Exploring a minibinder against a universal stress protein

The target was a universal stress protein from Dactylosporangium, or possibly one domain of it. The site centered on a helix, with neighboring strands, loops and another helix around it, and it mixed hydrophobic side chains with charged and polar ones.

Target sequence: MSTNANPPRIVVGYDGSDPARQAVEWAADEAERTGCQLQIVNTYQVYWPGPYYAAVGEQLEAARQAAEQLVSQMAAHVRERGSGLDVIGLSIDAPAAATLLDLGDAGARLLVVGSRGAGGLSNLLMGSVSQQVATHAHVPVAVVRGRSTAADGPVVVGVDGSASSEDALALAFAAAADRHTELIAIRIHATPPQPALPLTDIEAFERAALDSSLEPWRERYPDVKVEALVAPGRAAKALLGVSHTAQLVVVGSRGHGGFAGLLLGSVGQQLMHHAECPVLIAHGRRDE

Starting binder, 64 residues: MDLEKIRKKLKEEVGEENEELFEEFWEKHEELFKYFIEDDPDITEEEMMERIRFNLKVYLHVNR

A model of the two together, with the target as the first chain:
């Protein structure tokens, strides 16, 4: 068996909006740190001709040329960094979410999306493309929002012992190492109002579980400073709060209590809508 | 839920040396705390303080 060794690549969606520009800048920083090719992808769908198709031919060509110019200009802008980053622009006549998901399935290492696209409200809702990509991807997805240019501050990871949180740990340790920054690992436990055990016993058990999850990664990344924190409460609320301080929050796609068929848990959903820094969602690659 | 009462209690807990960082923390997080109350209207004052203390602990760790 042989592999077709394409360079590893990071794919970012770009529609010309300010949120998408922030996503491209963030993705370029990642590609530089990791030695990946950056693919800047614009998708366009030319409105199909109805009874006026004879007049639409010039509009179709103009739309195609505008899309190509958009990605070419953004790629040229990124090349001005002078870092030697391998950047290409892709203009694709297809639906945006489907295209990005297909590129993930074709082997992209990371998909990057902004919090909103063109025409969305700038400060309220997650765009539908970003929501679909973050929910349905089979590779890690970064949702770029909030303080996306922060170069200091820790990487934060949410850890709950689930398989997807173990994938998140792998991404978080690599990210902290690449950024030369501290990793803060946070395990939040749901403690009932009247616990059957003393809180100190619960916290000791939860801390031991967290330490056990971290041990293989501390061994693999001995130079990453790790702070391990345990607290009662709701994980999404804790992680939202620390997103005001972190440069990156990393979570698994599902938590310990997810139902079969659930693609993205409530923690990931709340972070995508409300976090004040980029959110990296760990998706396991499917067995195919 | 009286966020100003909570703010005063937590400001006292951090001590004089951390008051400037505390004010930065509060300003940056206050809208999030309002969201927490709207999203969980049955939250008790003690539960809200515990949630905020955790976030404050992390903020101070990073910025001190």
């Amino acid at each position: 068996m042989s592999t077709n060794a394409n360079p590893p690549r990071i794919v970012v969606g770009y529609d010309g909006s300010d949120p998408a520009r922030q996503a491209v800048e963030w993705a370029a920083d990642e590609a530089e740190r990791t030695g990946c090719q950056l693919q800047i992808v614009n998708t366009y769908q030319v409105y199909w001709p109805g009874p006026y198709y004879a007049a639409v031919g010039e509009q179709l060509e103009a739309a195609r040329q505008a899309a190509e110019q958009l990605v070419s200009q953004m790629a040229a802008h990124v090349r001005e960094r002078g870092s030697g980053l391998d950047v290409i622009g892709l203009s694709i006549d297809a639906p945006a979410a489907a295209t990005l998901l297909d590129l993930g399935d074709a082997g992209a290492r990371l998909l990057v999306v902004g919090s909103r696209g063109a025409g969305g409200l700038s400060n309220l809702l997650m765009g539908s493309v970003s929501q679909q990509v973050a929910t349905h991807a089979h590779v890690p997805v970064a949702v770029v929002r909030g303080r996306s240019t922060a170069a200091d501050g820790p990487v934060v990871v949410g850890v709950d012992g689930s398989a997807s949180s173990e994938d998140a740990l792998a991404l978080a340790f690599a990210a902290a190492a690449d950024r030369h920054t501290e990793l803060i690992a946070i395990r939040i436990h749901a403690t009932p109002p009247q616990p059957a055990l003393p809180l100190t016993d619960i916290e000791a058990f939860e801390r031991a579980a967290l330490d056990s999850s971290l041990e293989p990664w501390r061994e693999r990344y001995p130079d990453v400073k790790v702070e391990a924190l345990v607290a009662p409460g709701r994980a999404a609320k804790a992680l939202l709060g620390v997103s005001h301080t972190a440069q990156l929050v990393v979570v698994g796609s599902r938590g310990h209590g997810g139902f079969a068929g659930l693609l993205l848990g409530s923690v990931g959903q709340q972070l995508m809508h409300h976090a004040e820094c980029p959110v990296l969602i760990a998706h396991g690659r499917r067995d195919e | 839920m009286d966020l100003e009462k909570i703010r005063k209690k937590l400001k006292e807990e951090v001590g004089e040396e951390n008051e400037e960082l505390f004010e930065e923390f509060w300003e940056k997080h206050e809208e999030l705390f309002k969201y927490f109350i709207e999203d969980d209207p049955d939250i008790t004052e003690e539960e809200m303080m515990e949630r905020i203390r955790f976030n404050l602990k992390v903020y101070l760790h990073v910025n001190r």

The binder met this site with its second and third helices and the loop between them. Each candidate carried one or two swaps and was compared with the template, meaning the best design up to that point. All structures and binding effects described here were computed, and none was measured.

The first candidate, Y59L, was predicted to bind far more weakly. The binder's Y59, on the third helix, had rested against the target's T245, and with leucine there the binder could not be placed reliably. Leucine lacks both the ring and the hydroxyl of tyrosine, and either may have mattered. The starting design remained the template.

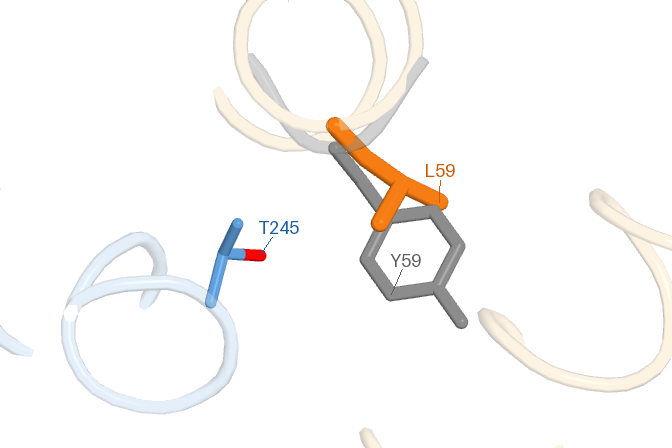
Y59L beside the target's T245, with the old side chain in gray, the new one in orange and target residues in blue. Here and below, any dashes link polar atoms that lie close in one sampled model; the text counts only contacts that most of the models share.

With F54Y, predicted affinity fell steeply. F54, also on the binder's third helix, had sat among the target's I186, I188, L229, A231 and A238, and the tyrosine version found no convincing position on the target. These nonpolar side chains offer a hydroxyl no hydrogen-bond partner, so burying one was probably costly.

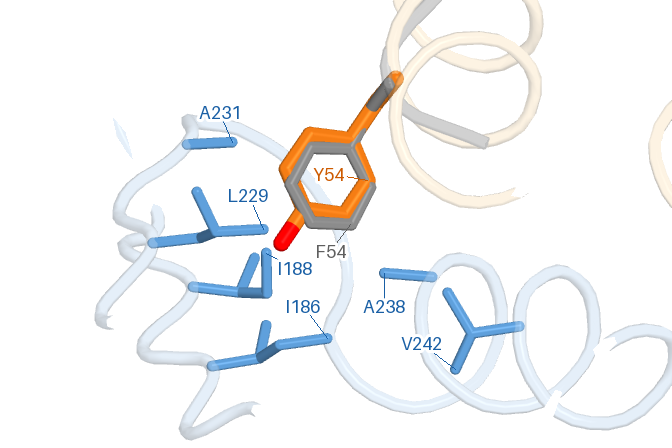
F54Y, laid onto the earlier design's pose, among the target's I186, I188, L229, A231, A238 and V242.

The pair Y59Q+V62L was predicted to diminish binding severely. In the template, Y59 and V62 both touched the target's T245, and V62 also reached P154. The candidate's placement was too uncertain to reveal new contacts. Both a greasy and a polar replacement for Y59 had now accompanied a large loss, which suggested a need for the tyrosine, although the share due to V62L was unknown.

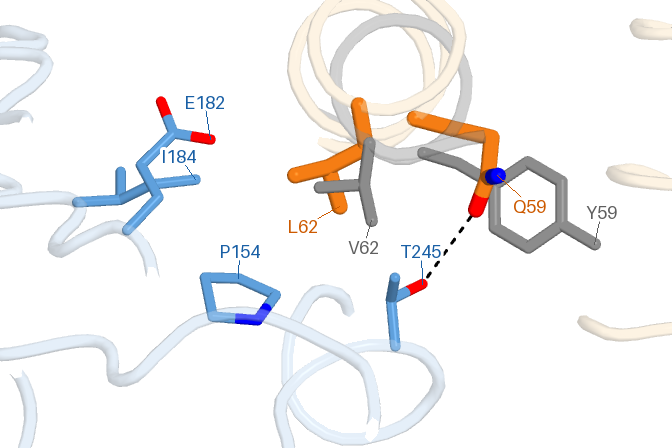
Y59Q+V62L near the target's P154, E182, I184 and T245.

R51Y was predicted to boost binding. The arginine, on the binder's third helix, had lain against the target's K237 and close to R234, putting positive charge next to positive charge. Tyrosine kept the K237 contact, packed against G233 and hydrogen-bonded to the backbone of R234. Relief of repulsion and a closer fit to this target loop probably both helped.

Elsewhere, the target's K237 traded its salt bridge with the binder's D39 for one with D40 and gained a contact with I43. The binder's Y35 formed a hydrogen bond to the target's Q270, while F54 lost touch with I188. This candidate became the template.

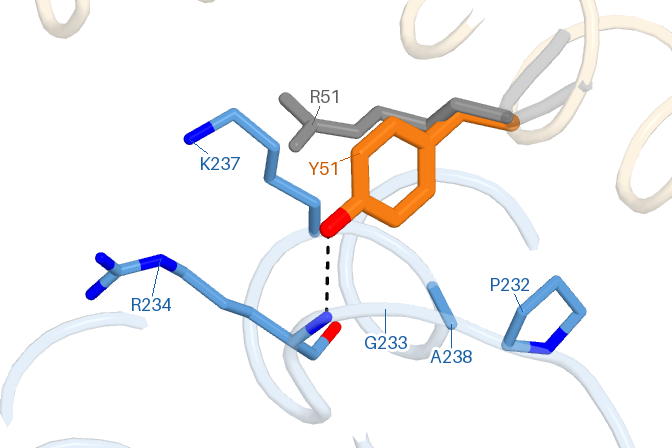
R51Y with the target's P232, G233, R234, K237 and A238.

Predicted affinity rose with I43L+N55D. Position 43, in the binder's loop, still lay against the target's K237, and position 55, on the third helix, still covered G241. The binder's F54 gained the target's V242 as a neighbor, while H29 drew away from G241. An added negative charge might suit the region around K237, but no new salt bridge appeared, and the contacts did not clearly explain the gain. Neither swap could be credited alone, and both joined R51Y in the template.

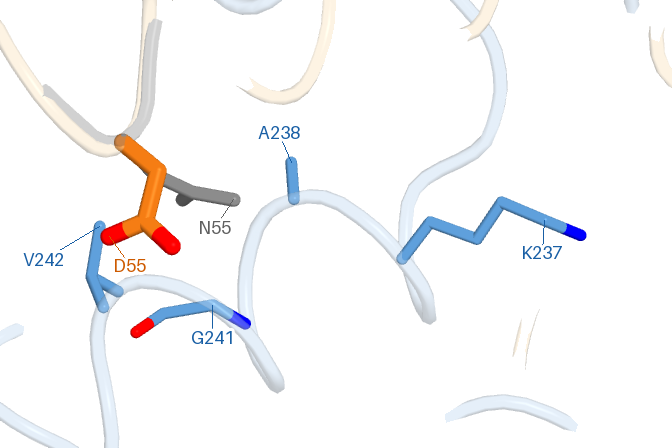
N55D near the target's K237, A238, G241 and V242.

F54Y, tried on this updated template, was predicted to bind much more weakly. The phenylalanine had been surrounded by the target's I186, L229, A231, P232, A238 and V242, and the tyrosine again left the binding arrangement in doubt. The same result in two backgrounds strengthened the inference that this pocket disfavored a hydroxyl.

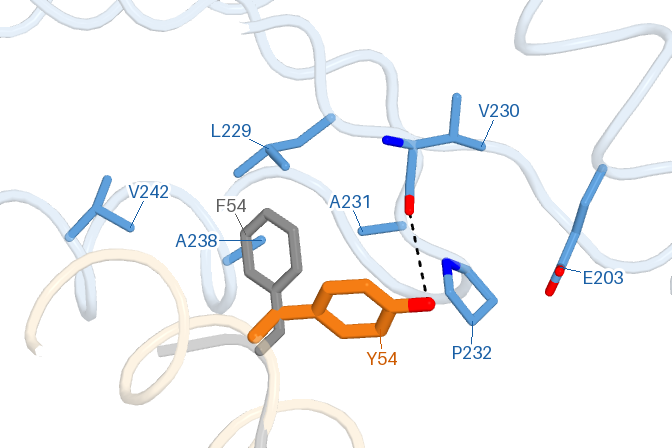
F54Y with the target's E203, L229, V230, A231, P232, A238 and V242.

For Y35P+D40N, predicted affinity dropped sharply. Y35, on the binder's second helix, had hydrogen-bonded to the target's Q270 and H274 and leaned on the latter, while D40 in the loop paired with K237. No trustworthy complex emerged. Proline tends to break helices and asparagine cannot form a salt bridge, so either swap could have been responsible.

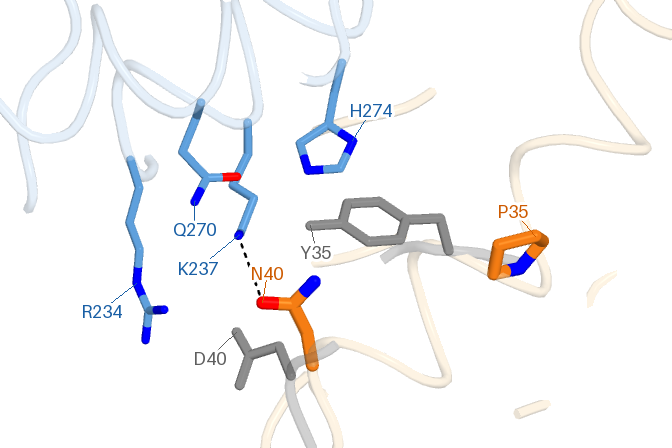
Y35P+D40N with the target's R234, K237, Q270 and H274.

H61K left predicted affinity essentially unchanged. Near the end of the binder's third helix, the histidine had hydrogen-bonded to the target's E182 and packed against both E182 and E227. Lysine made a salt bridge with E227 instead. One reasonable way of meeting this acidic patch had apparently replaced another, and the template kept histidine.

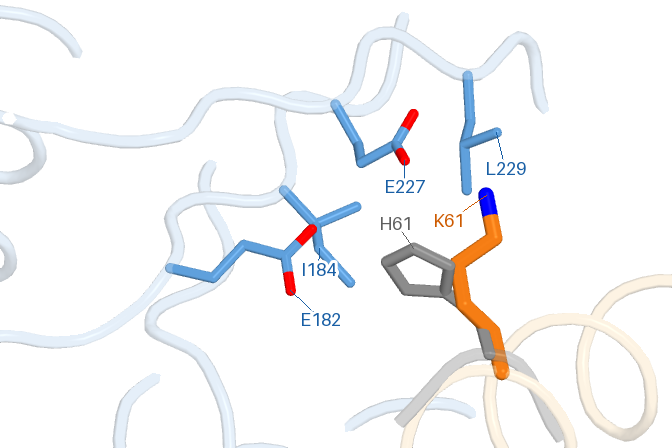
H61K near the target's E182, I184, E227 and L229.

D55L was predicted to bind about as tightly as the template. Like the aspartate, leucine covered the target's G241. It also reached V242, but the binder's F54 lost that same contact, so the packing may simply have changed hands. The result suggested that a negative charge was not essential here, though D55 stayed.

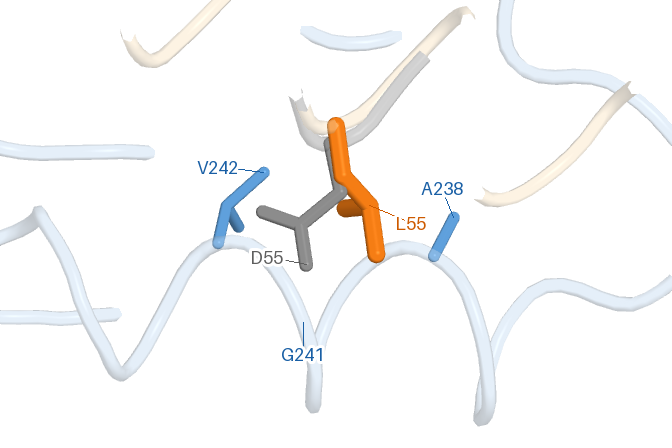
D55L beside the target's A238, G241 and V242.

A large fall in predicted affinity followed F36Y+D40E. F36, on the binder's second helix, had packed against the target's K237 and L240. Tyrosine kept K237 and hydrogen-bonded to its backbone, but let go of L240. Glutamate preserved the salt bridge to K237, and the binder's D39 added another.

Meanwhile, the binder's L43 left K237, Y51 lost its hydrogen bond to the R234 backbone, and F54 left V242. The new polar contacts seemed a poor exchange for the disturbed fit, though the two swaps could not be separated.

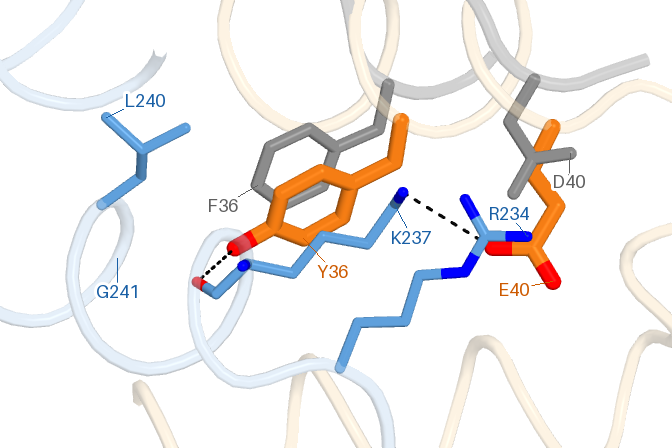
F36Y+D40E with the target's R234, K237, L240 and G241.

D39S made no appreciable difference to predicted binding. The aspartate, at the end of the binder's second helix, had only grazed the target's Q270, and serine made no lasting contact. The hydrogen bond from the binder's Y35 to Q270 also disappeared, suggesting that it contributed little. The template was retained.

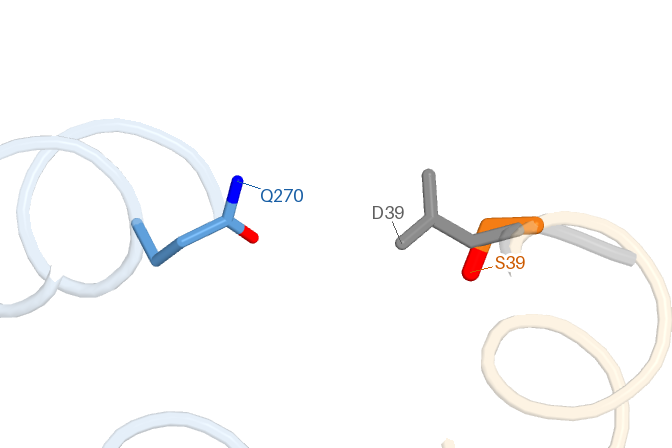
D39S near the target's Q270.

The candidate V58H+N63S was predicted to bind far more weakly. On the binder's third helix, histidine kept the valine's contact with the target's V242 and added a hydrogen bond to T245, while serine gave up the asparagine's faint touch on T245. The binder's H29 gained a hydrogen bond to H244, but Y35 lost its bond to H274, and F54 pulled away from I186 and V242. The larger, more polar histidine may have unseated the nearby F54, although neither swap was tested alone.

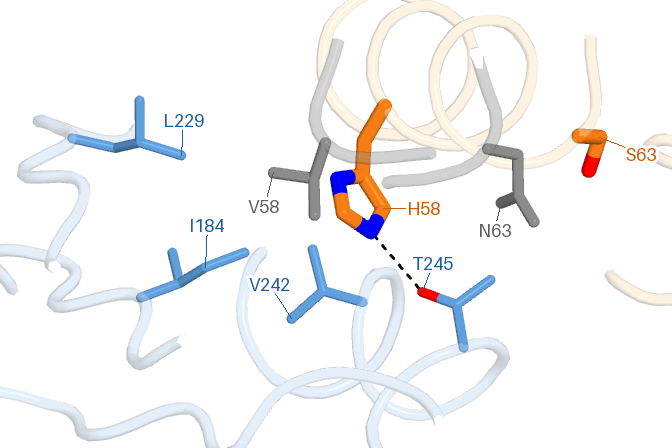
V58H+N63S with the target's I184, L229, V242 and T245.

D39V+D40T was predicted to diminish binding. Valine made no stable contact with the target, and threonine replaced the salt bridge to the target's K237 with a hydrogen bond and packing. The binder's D42 paired with R234, but L43 lost K237 and Y35 lost its bond to Q270. Since position 39 had tolerated serine, losing the charge at 40 was a plausible cause, though valine's poor fit to helices could also have contributed.

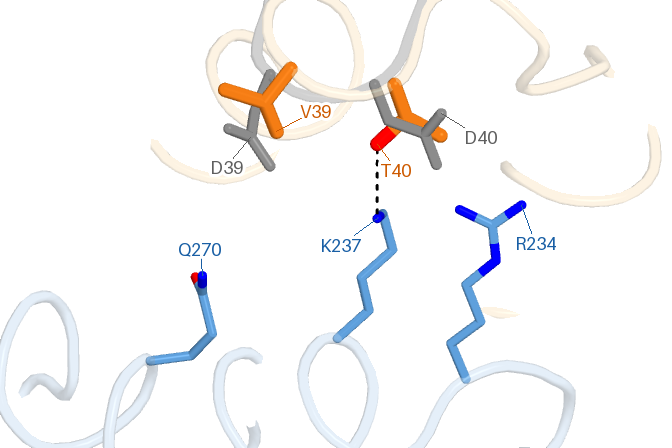
D39V+D40T near the target's R234, K237 and Q270.

With H29L+H61Q, predicted affinity fell a long way. Leucine, on the binder's second helix, kept the histidine's contact with the target's H244 and added G241. Glutamine at 61 hydrogen-bonded to E227 but lost E182. Lysine had also given up E182 without a penalty, perhaps because its charge compensated. The contacts did not account for so large a drop or show which swap caused it.

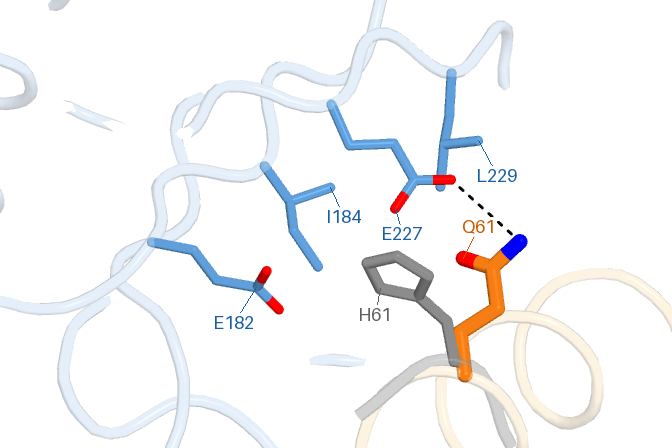
H61Q near the target's E182, I184, E227 and L229.

The best design overall carried I43L+R51Y+N55D. It had a confidently modelled interface and was predicted to bind much more tightly than the starting binder.

Final sequence: MDLEKIRKKLKEEVGEENEELFEEFWEKHEELFKYFIEDDPDLTEEEMMEYIRFDLKVYLHVNR

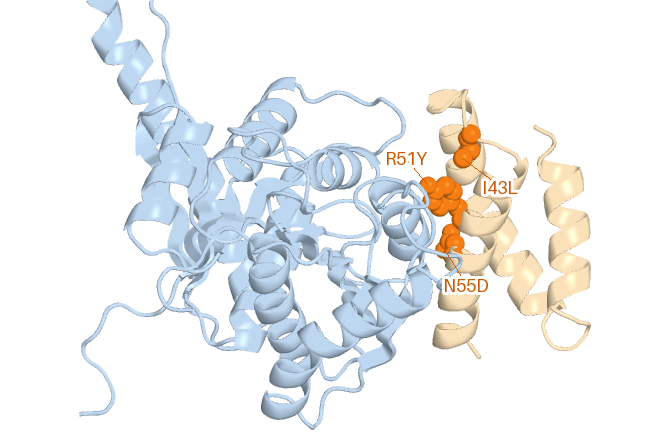
The whole final complex, with the target in pale blue, the binder in pale orange and side chains that differ from the start as orange spheres.

Taken together, the predictions favored phenylalanine at binder position 54, in the hydrophobic pocket around the target's I186, L229 and A238, and tyrosine over arginine at 51, beside the target's R234 and K237. They also favored keeping Y59, although it was not a steady contact in the final complex. With less certainty, because the evidence came from paired swaps, they favored aromatic Y35 and F36 against the target's H274 and L240, aspartate at 40 facing K237, compact valines at 58 and 62, histidine at 29, and L43 together with D55.

There was some freedom at binder positions 39, 55 and 61, which accepted serine, leucine and lysine respectively. The predictions argued against a hydroxyl at 54 and positive charge at 51 and, more tentatively, against proline in the second helix or new polar contacts gained at the expense of hydrophobic packing.